User: The target is a DUF6457 domain-containing protein from Nesterenkonia, possibly just one domain of it: MAESNPLAEGPQKTEQQAAREAIDLWVRELTHHLEIEDVEIDIDALLKLAGQAAHTIVRPSAPITTFLVGYVTGLAEASGQADYTKAVRAASRVAEQLLERRSQAVG

The starting design is a 79-residue minibinder: SLEEELEELKEEVKKYLSEREARIFIMVLEDEAAEGGDDEEVDKAVDMQKNVPEEDKEELKKIARKIVKVFKEIAKANQ

Co-folded model of the target and the binder:
């Protein structure tokens, strides 16, 4: 039996939809207070990378992976090596390739 | 070999950038190669460099273009 109840108040949302809306609201608030509202954060790409890390290594590796990618992204942008979009794409590719290689070797 | 050529080019980049900056820039260039970027995109990346004098940027562009070509050749050889 699904947890959704057709007698629930208001329009029904899937658990996934509600979680994504909560993430969107949190990101908007956090970027505002960090004064980086002008950065176009690709939440779906970050969640995908986090999932790859969680499933390839262990779940706690997910936040660590995205943090390290973000850290290098900031270094690249601040030193003029790339704009934000290219920097995060480049750093994410390194992480993705390492995870892909590890998944194939371990099975 | 392509790998030897790449290592030589990486050492050339270090003439213009600190070791950390060079490693990050090479990461960016590898991504540019994977995205199919042309010399114009590479030149823009060099033009963004904050700590490279203008008189050095033309030489760095030549090096960066070669690095991207080598990354593309390595990717092709592995397919």
């Amino acid at each position: 039996m699904a947890e959704s109840n057709p007698l629930a108040e208001g329009p029904q949302k899937t658990e996934q939809q509600a979680a994504r809306e909560a993430i969107d609201l949190w990101v908007r608030e956090l970027t505002h207070h960090l004064e980086i509202e002008d950065v176009e954060i690709d939440i779906d790409a970050l969640l995908k990378l986090a999932g790859q890390a969680a499933h390839t290594i262990v779940r706690p590796s997910a936040p660590i992976t995205t943090f390290l990618v973000g850290y290098v992204t900031g270094l690249a942008e601040a030193s003029g090596q790339a704009d934000y979009t290219k920097a995060v794409r480049a750093a994410s590719r390194v992480a993705e390739q390492l995870l892909e290689r590890r998944s194939q070797a371990v099975g | 070999s392509l790998e030897e050529e790449l290592e030589e080019l990486k050492e050339e980049v270090k003439k213009y950038l600190s070791e950390r900056e060079a490693r990050i820039f090479i990461m960016v260039l590898e991504d540019e190669a994977a995205e199919g970027g042309d010399d114009e995109e590479v030149d823009k990346a060099v033009d963004m460099q904050k700590n490279v004098p203008e008189e050095d940027k033309e030489e760095l562009k030549k090096i960066a273009r070669k690095i991207v070509k080598v990354f593309k050749e390595i990717a092709k050889a592995n397919q």

How does it sit?

Advisor: The structures and binding changes here all come from prediction, not measurement. The binder's second helix makes most of the contacts. Its Arg20 and Ile24 rest on target Leu75, Met27 lies against target Val72, Ala90, Ala91 and Val94, and Val28 meets target Ala82. Binder Asp31, Glu32, Glu35 and Glu41 form salt bridges with a basic patch made of target Lys86, Arg89 and Arg93. Binder residues 48 to 50 lie along the target's 80–83 loop.

User: Were the binder to carry Arg20→Trp/Phe25→Ile/Glu35→Ala, how would it fare?

Advisor: Likely far worse than the starting design, our first incumbent. Arg20 lay on target Leu75, Phe25 on target Gln81, and Glu35 paired with target Arg93. The variant has no reliable predicted placement, so its contacts cannot be read, and no single change can be blamed.

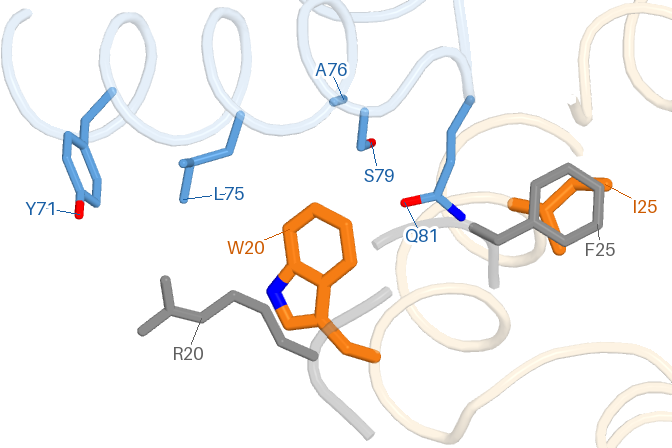
Arg20→Trp/Phe25→Ile near target Tyr71, Leu75, Ala76, Ser79 and Gln81, with old side chains gray, new ones orange and target residues blue. These views use one predicted model apiece and draw its polar contacts as dashes; the text counts only contacts that most of the models share.

User: Sort Asp31→Gln: stronger binder, weaker binder or no change?

Advisor: A much weaker binder, by prediction. Gln31, on the second helix, still touches target Arg89 and Ala90, but a neutral amide cannot keep the aspartate's salt bridges to Arg89 and Arg93. Binder Glu35 also loses both arginines, which suggests that Asp31 organizes this whole charged cluster.

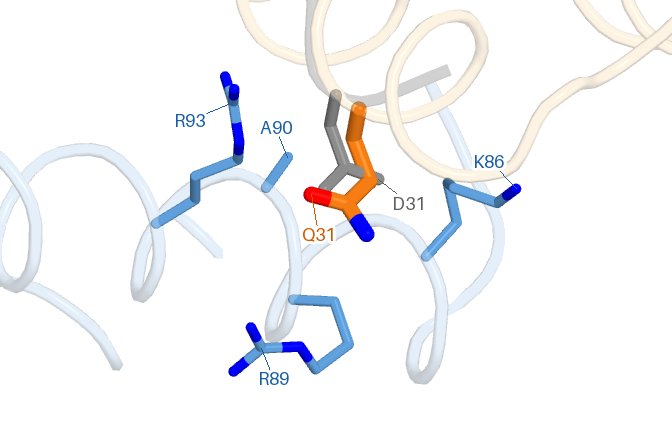
Asp31→Gln beside target Lys86, Arg89, Ala90 and Arg93.

User: Could Arg20→Tyr/Glu32→Ile/Ala45→Tyr cost the binder some grip?

Advisor: Yes, the predicted grip loosens. Tyr20 keeps the contact with target Leu75. On the third helix, Tyr45 reaches further than alanine, hydrogen bonding to the target's Gln81 backbone and leaning on Lys86. However, Ile32 gives up the salt bridges to target Lys86 and Arg89, and binder Glu41 loses Lys86 too. Lost charge pairing may outweigh the gains, though this step cannot separate the changes.

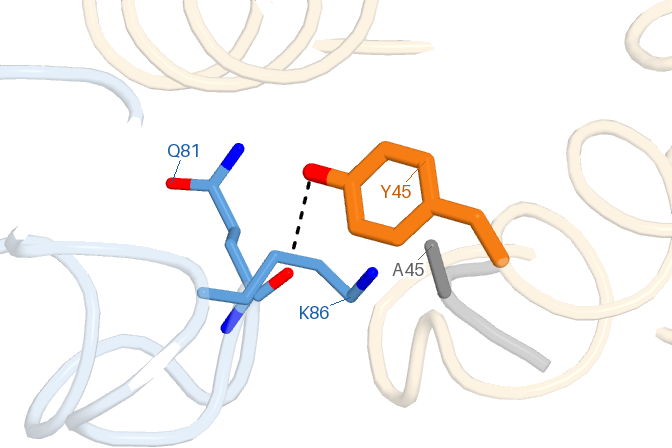
Ala45→Tyr with target Gln81 and Lys86.

User: Rate Arg23→Tyr as a modification to binding.

Advisor: Neutral, most likely. Arg23, on the second helix, has no lasting contact with the target, and tyrosine only grazes target Val94, while binder Phe25 slips off target Gln81. The position seems too peripheral for a ring to add much. The starting design remains the incumbent.

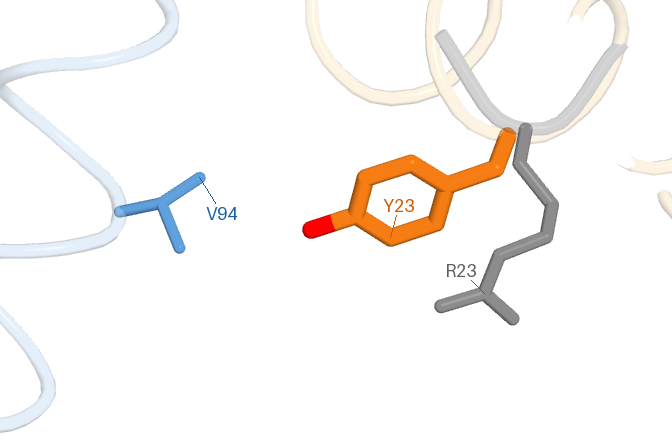
Arg23→Tyr near target Val94.

User: How would Glu41→Asn fare against the incumbent?

Advisor: Likely on par, so it is not kept. The shorter, neutral asparagine on the third helix only brushes target Lys86, where glutamate made a salt bridge. That bridge appears dispensable, perhaps because binder Glu32 also pairs with the lysine.

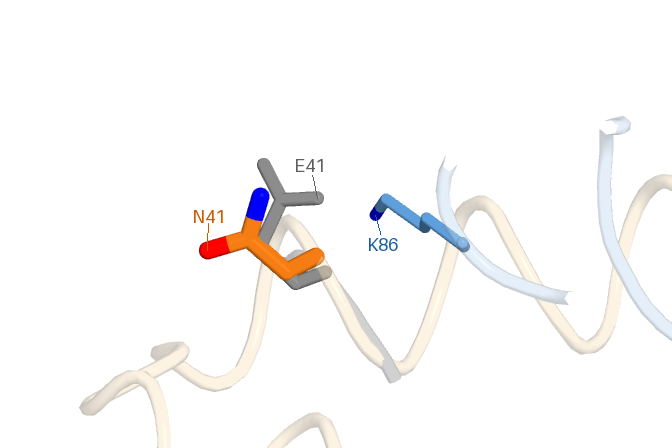
Glu41→Asn beside target Lys86.

User: Where does Leu17→Lys belong: stronger, weaker or unchanged?

Advisor: Among the stronger binders, as modelled. Leu17, in the loop before the second helix, hardly reaches target Gln81. Lysine is longer and can donate a hydrogen bond, and it makes one to that glutamine. Binder Gln49 gains another to the Gln81 backbone. These polar contacts plausibly outweigh the loss of binder Phe25's packing and Glu41's salt bridge. The Lys17 design becomes the incumbent.

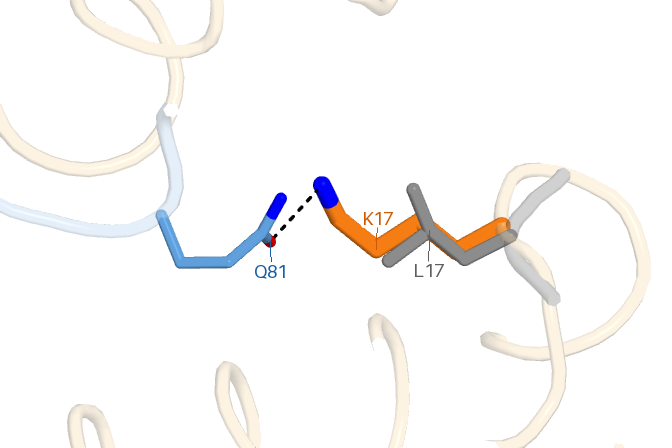
Leu17→Lys with target Gln81.

User: Could Glu21→Gly weaken the hold?

Advisor: Yes, the predicted hold loosens greatly. In the incumbent, the Glu21 side chain lies against target Gln81. Glycine offers only a backbone hydrogen bond there, and binder Val28 loses target Ala82. Glycine also favors helices poorly, so it may unsettle the second helix as well as removing packing.

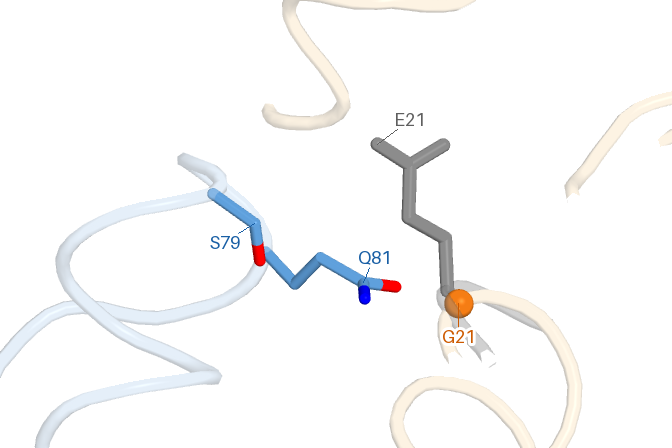
Glu21→Gly near target Ser79 and Gln81.

User: How do you rate Val28→Leu?

Advisor: Beneficial, most likely. Valine, midway along the second helix, touches target Ala82, while leucine reaches both Ala82 and Gln81. Binder Glu21 gains a backbone hydrogen bond to Gln81, although binder Ile24 loses that residue and Glu32 loses target Lys86. One extra carbon seems to fill the space better while staying nonpolar. Leu28 joins Lys17 in the incumbent.

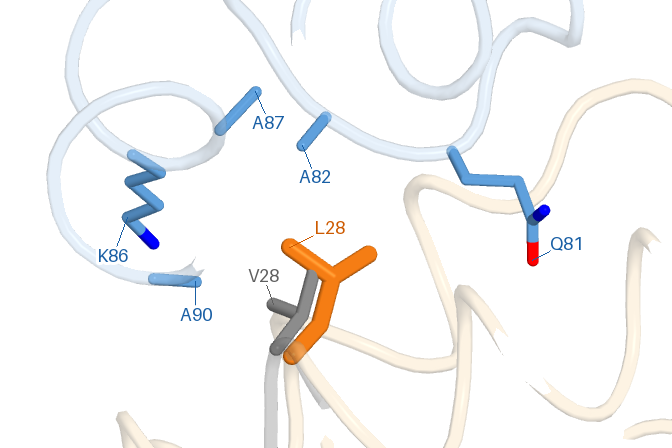
Val28→Leu among target Gln81, Ala82, Lys86, Ala87 and Ala90.

User: Were the binder to carry Leu28→His, how would it compare?

Advisor: Likely far worse than the incumbent. Leucine's packing on target Gln81 and Ala82 gives way to a complex the prediction cannot settle on. A flat, polar ring may suit this alanine-lined spot poorly, but there are no dependable contacts to confirm that.

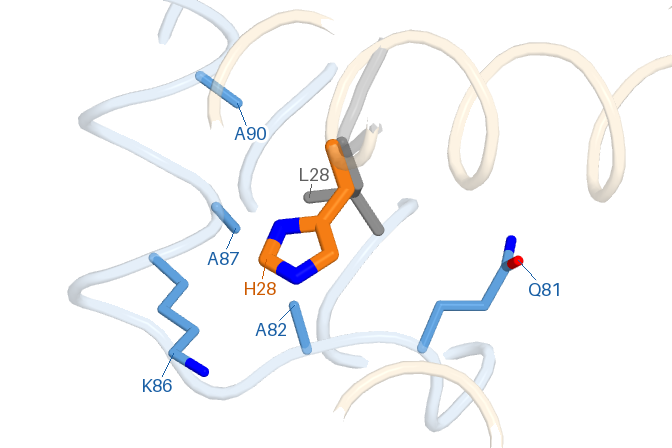
Leu28→His laid onto the earlier design's pose, with target Gln81, Ala82, Lys86, Ala87 and Ala90.

User: And which bin for Leu28→Tyr?

Advisor: A much weaker predicted binder, again without a trustworthy pose. Tyrosine is considerably bulkier than the leucine that fits against target Gln81 and Ala82. Taken with histidine, it suggests the site accepts a branched aliphatic side chain but has little room for a rigid ring.

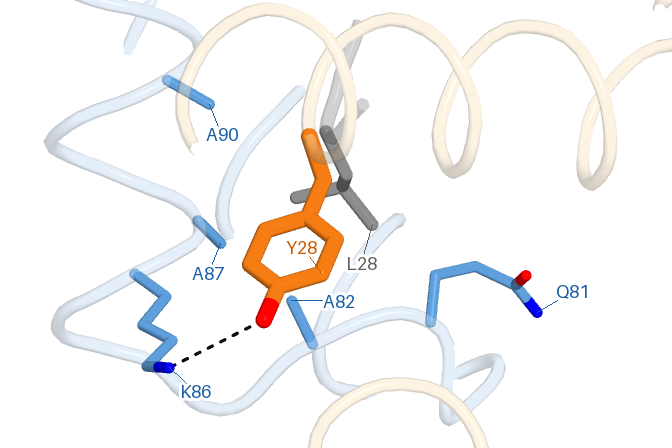
Leu28→Tyr among target Gln81, Ala82, Lys86, Ala87 and Ala90.

User: Could Asp31→Gln cost any grip now that Lys17 and Leu28 are present?

Advisor: Yes, a great deal in the prediction. As before, Gln31 keeps its packing but loses the salt bridges to target Arg89 and Arg93, and binder Glu35 disengages. Binder Glu30 picks up Arg93 and Glu32 regains target Lys86, but these substitute pairs apparently cannot replace an aspartate that engages both arginines.

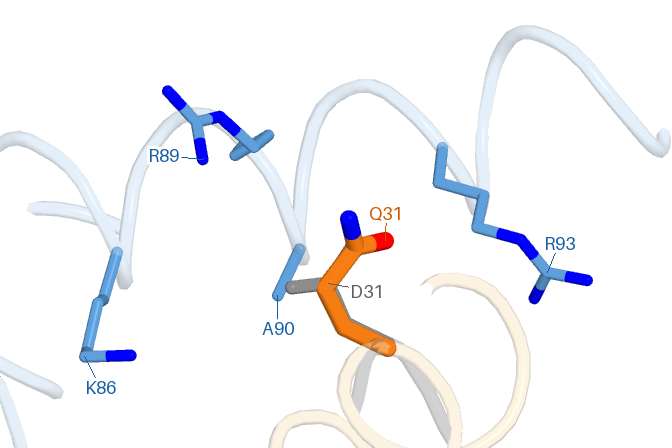
Asp31→Gln in the Lys17/Leu28 design, with target Lys86, Arg89, Ala90 and Arg93.

User: Rate Ile24→Ser/Glu35→Tyr/Asn51→Thr.

Advisor: Very harmful, most likely, and no convincing pose emerges. Ile24 covered target Leu75 and Ala76, Glu35 bridged to target Arg89 and Arg93, and loop residue Asn51 just skimmed target Ser79. Losing either the nonpolar cover or the charge could matter, but their shares are unknown.

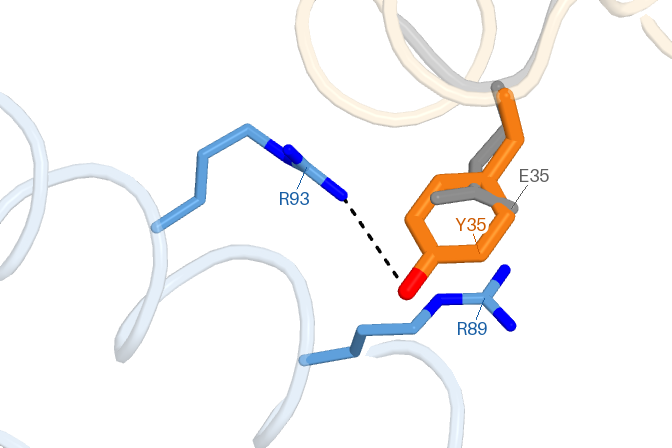
Glu35→Tyr beside target Arg89 and Arg93.

User: How would the binder fare with Glu35→Leu?

Advisor: Likely far worse than the incumbent. Leucine, late in the second helix, still rests on target Arg89 but cannot form salt bridges with it or with Arg93. Binder Ala34 also loses Arg93, and Lys17 loses its hydrogen bond to target Gln81. This isolated change suggests that position 35 needs its negative charge, which fits the earlier combinations containing alanine or tyrosine there.

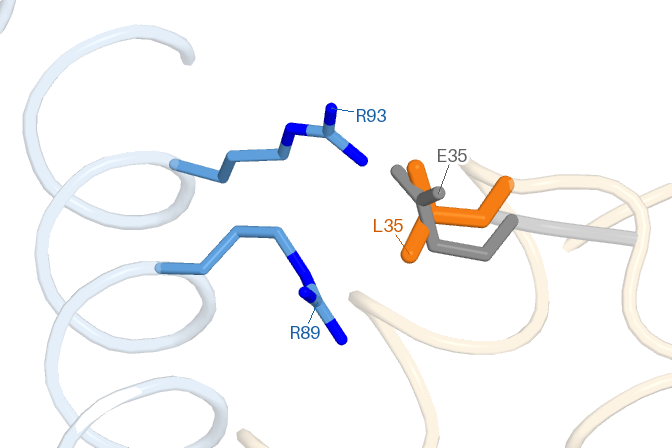
Glu35→Leu beside target Arg89 and Arg93.

User: Sort Asp31→Glu into one of the three bins.

Advisor: A weaker binder by prediction, though the drop is smaller than with glutamine. Glu31 keeps both salt bridges and adds packing on target Arg93, and binder Glu32 regains target Lys86. Yet binder Glu35 loses its bridge to Arg93. The longer side chain may compete with its neighbor for that arginine, so length seems to matter here as well as charge.

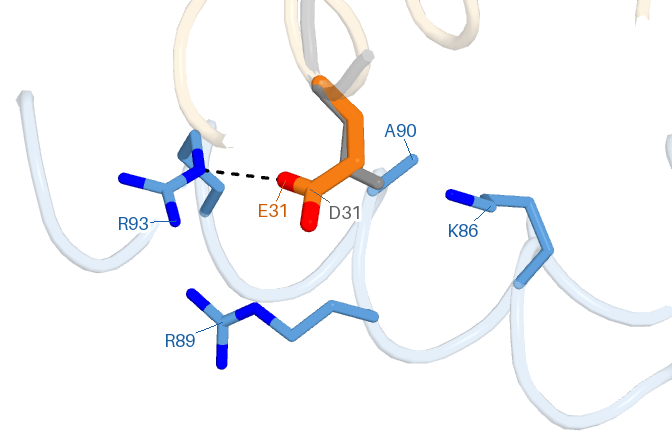
Asp31→Glu with target Lys86, Arg89, Ala90 and Arg93.

User: Could Glu11→Lys/Phe25→Trp/Ala75→Arg loosen the binder's grip?

Advisor: No, the predicted grip tightens, and all three changes enter the incumbent. Trp25 lays its larger ring on target Gln81, which phenylalanine was only grazing. Position 11, on the first helix, has no stable target contact before or after. Binder Arg75, on the fourth helix, comes near target Arg93, a like-charge approach that would normally be unfavorable. Binder Glu32 and Glu41 regain target Lys86, while Glu35 loses its bridge to target Arg89 and binder Gln49 and Lys50 each lose a loop contact. Trp25 is a plausible contributor, but nothing isolates it.

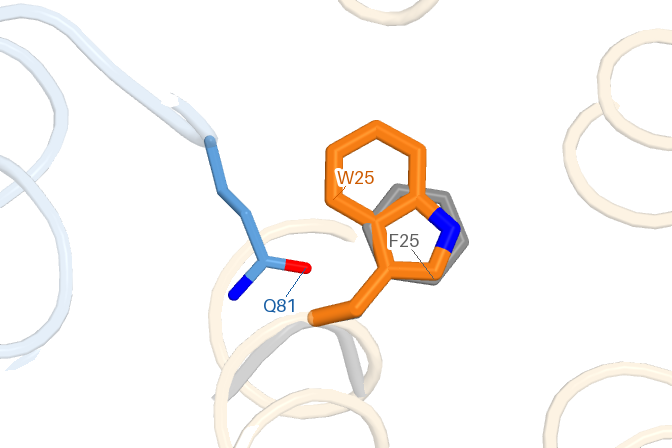
Phe25→Trp against target Gln81.

User: What rating for Met27→Val/Leu28→Ala/Glu41→Gln?

Advisor: Very harmful, most likely, with no dependable pose. Met27 spanned target Val72, Ala90, Ala91 and Val94, Leu28 covered target Gln81 and Ala82, and Glu41 paired with target Lys86. Since removing the charge at 41 made little difference earlier, shrinking the two central nonpolar residues is the likelier cause, though that is an inference.

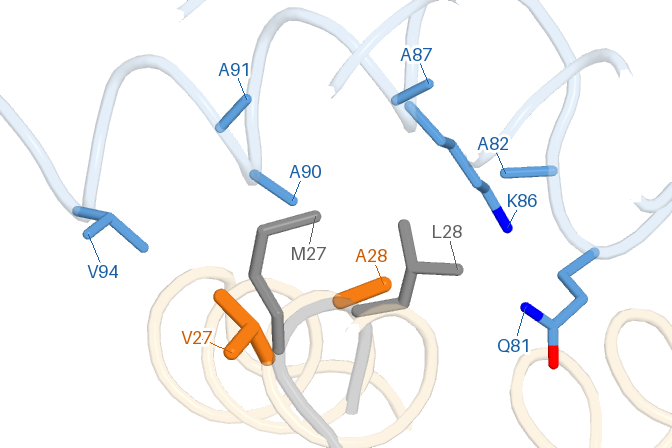
Met27→Val/Leu28→Ala laid onto the earlier design's pose, with target Gln81, Ala82, Ala90, Ala91 and Val94.

User: Which design is best overall?

Advisor: The one carrying Glu11→Lys/Leu17→Lys/Phe25→Trp/Val28→Leu/Ala75→Arg. It is predicted to bind far better than the start, with a confidently modelled interface.

Its sequence is: SLEEELEELKKEVKKYKSEREARIWIMLLEDEAAEGGDDEEVDKAVDMQKNVPEEDKEELKKIARKIVKVFKEIRKANQ

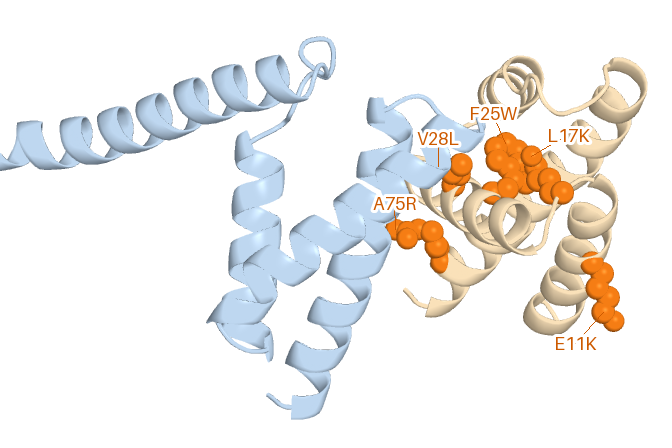
The whole final complex, with the target pale blue, the binder pale orange and side chains that differ from the start as orange spheres.

User: What does this target want from a binder?

Advisor: The predictions favor a helix with a nonpolar center and a precisely placed acidic end. Binder Ile24 and Met27 cover the target's nonpolar surface from Val72 and Leu75 to Val94, although neither was changed alone. At binder position 28, leucine suits target Gln81 and Ala82 better than valine.

Facing target Arg89 and Arg93, the predictions favor the short aspartate at binder position 31 and glutamate at 35. Around target Gln81, they favor a hydrogen-bonding lysine at binder position 17, a retained Glu21 and possibly tryptophan at 25. Binder positions 23 and 41 look more forgiving.

They disfavor rings at 28, glycine at 21, a neutral residue at 31 or 35, a longer acid at 31, and probably smaller side chains in the nonpolar center.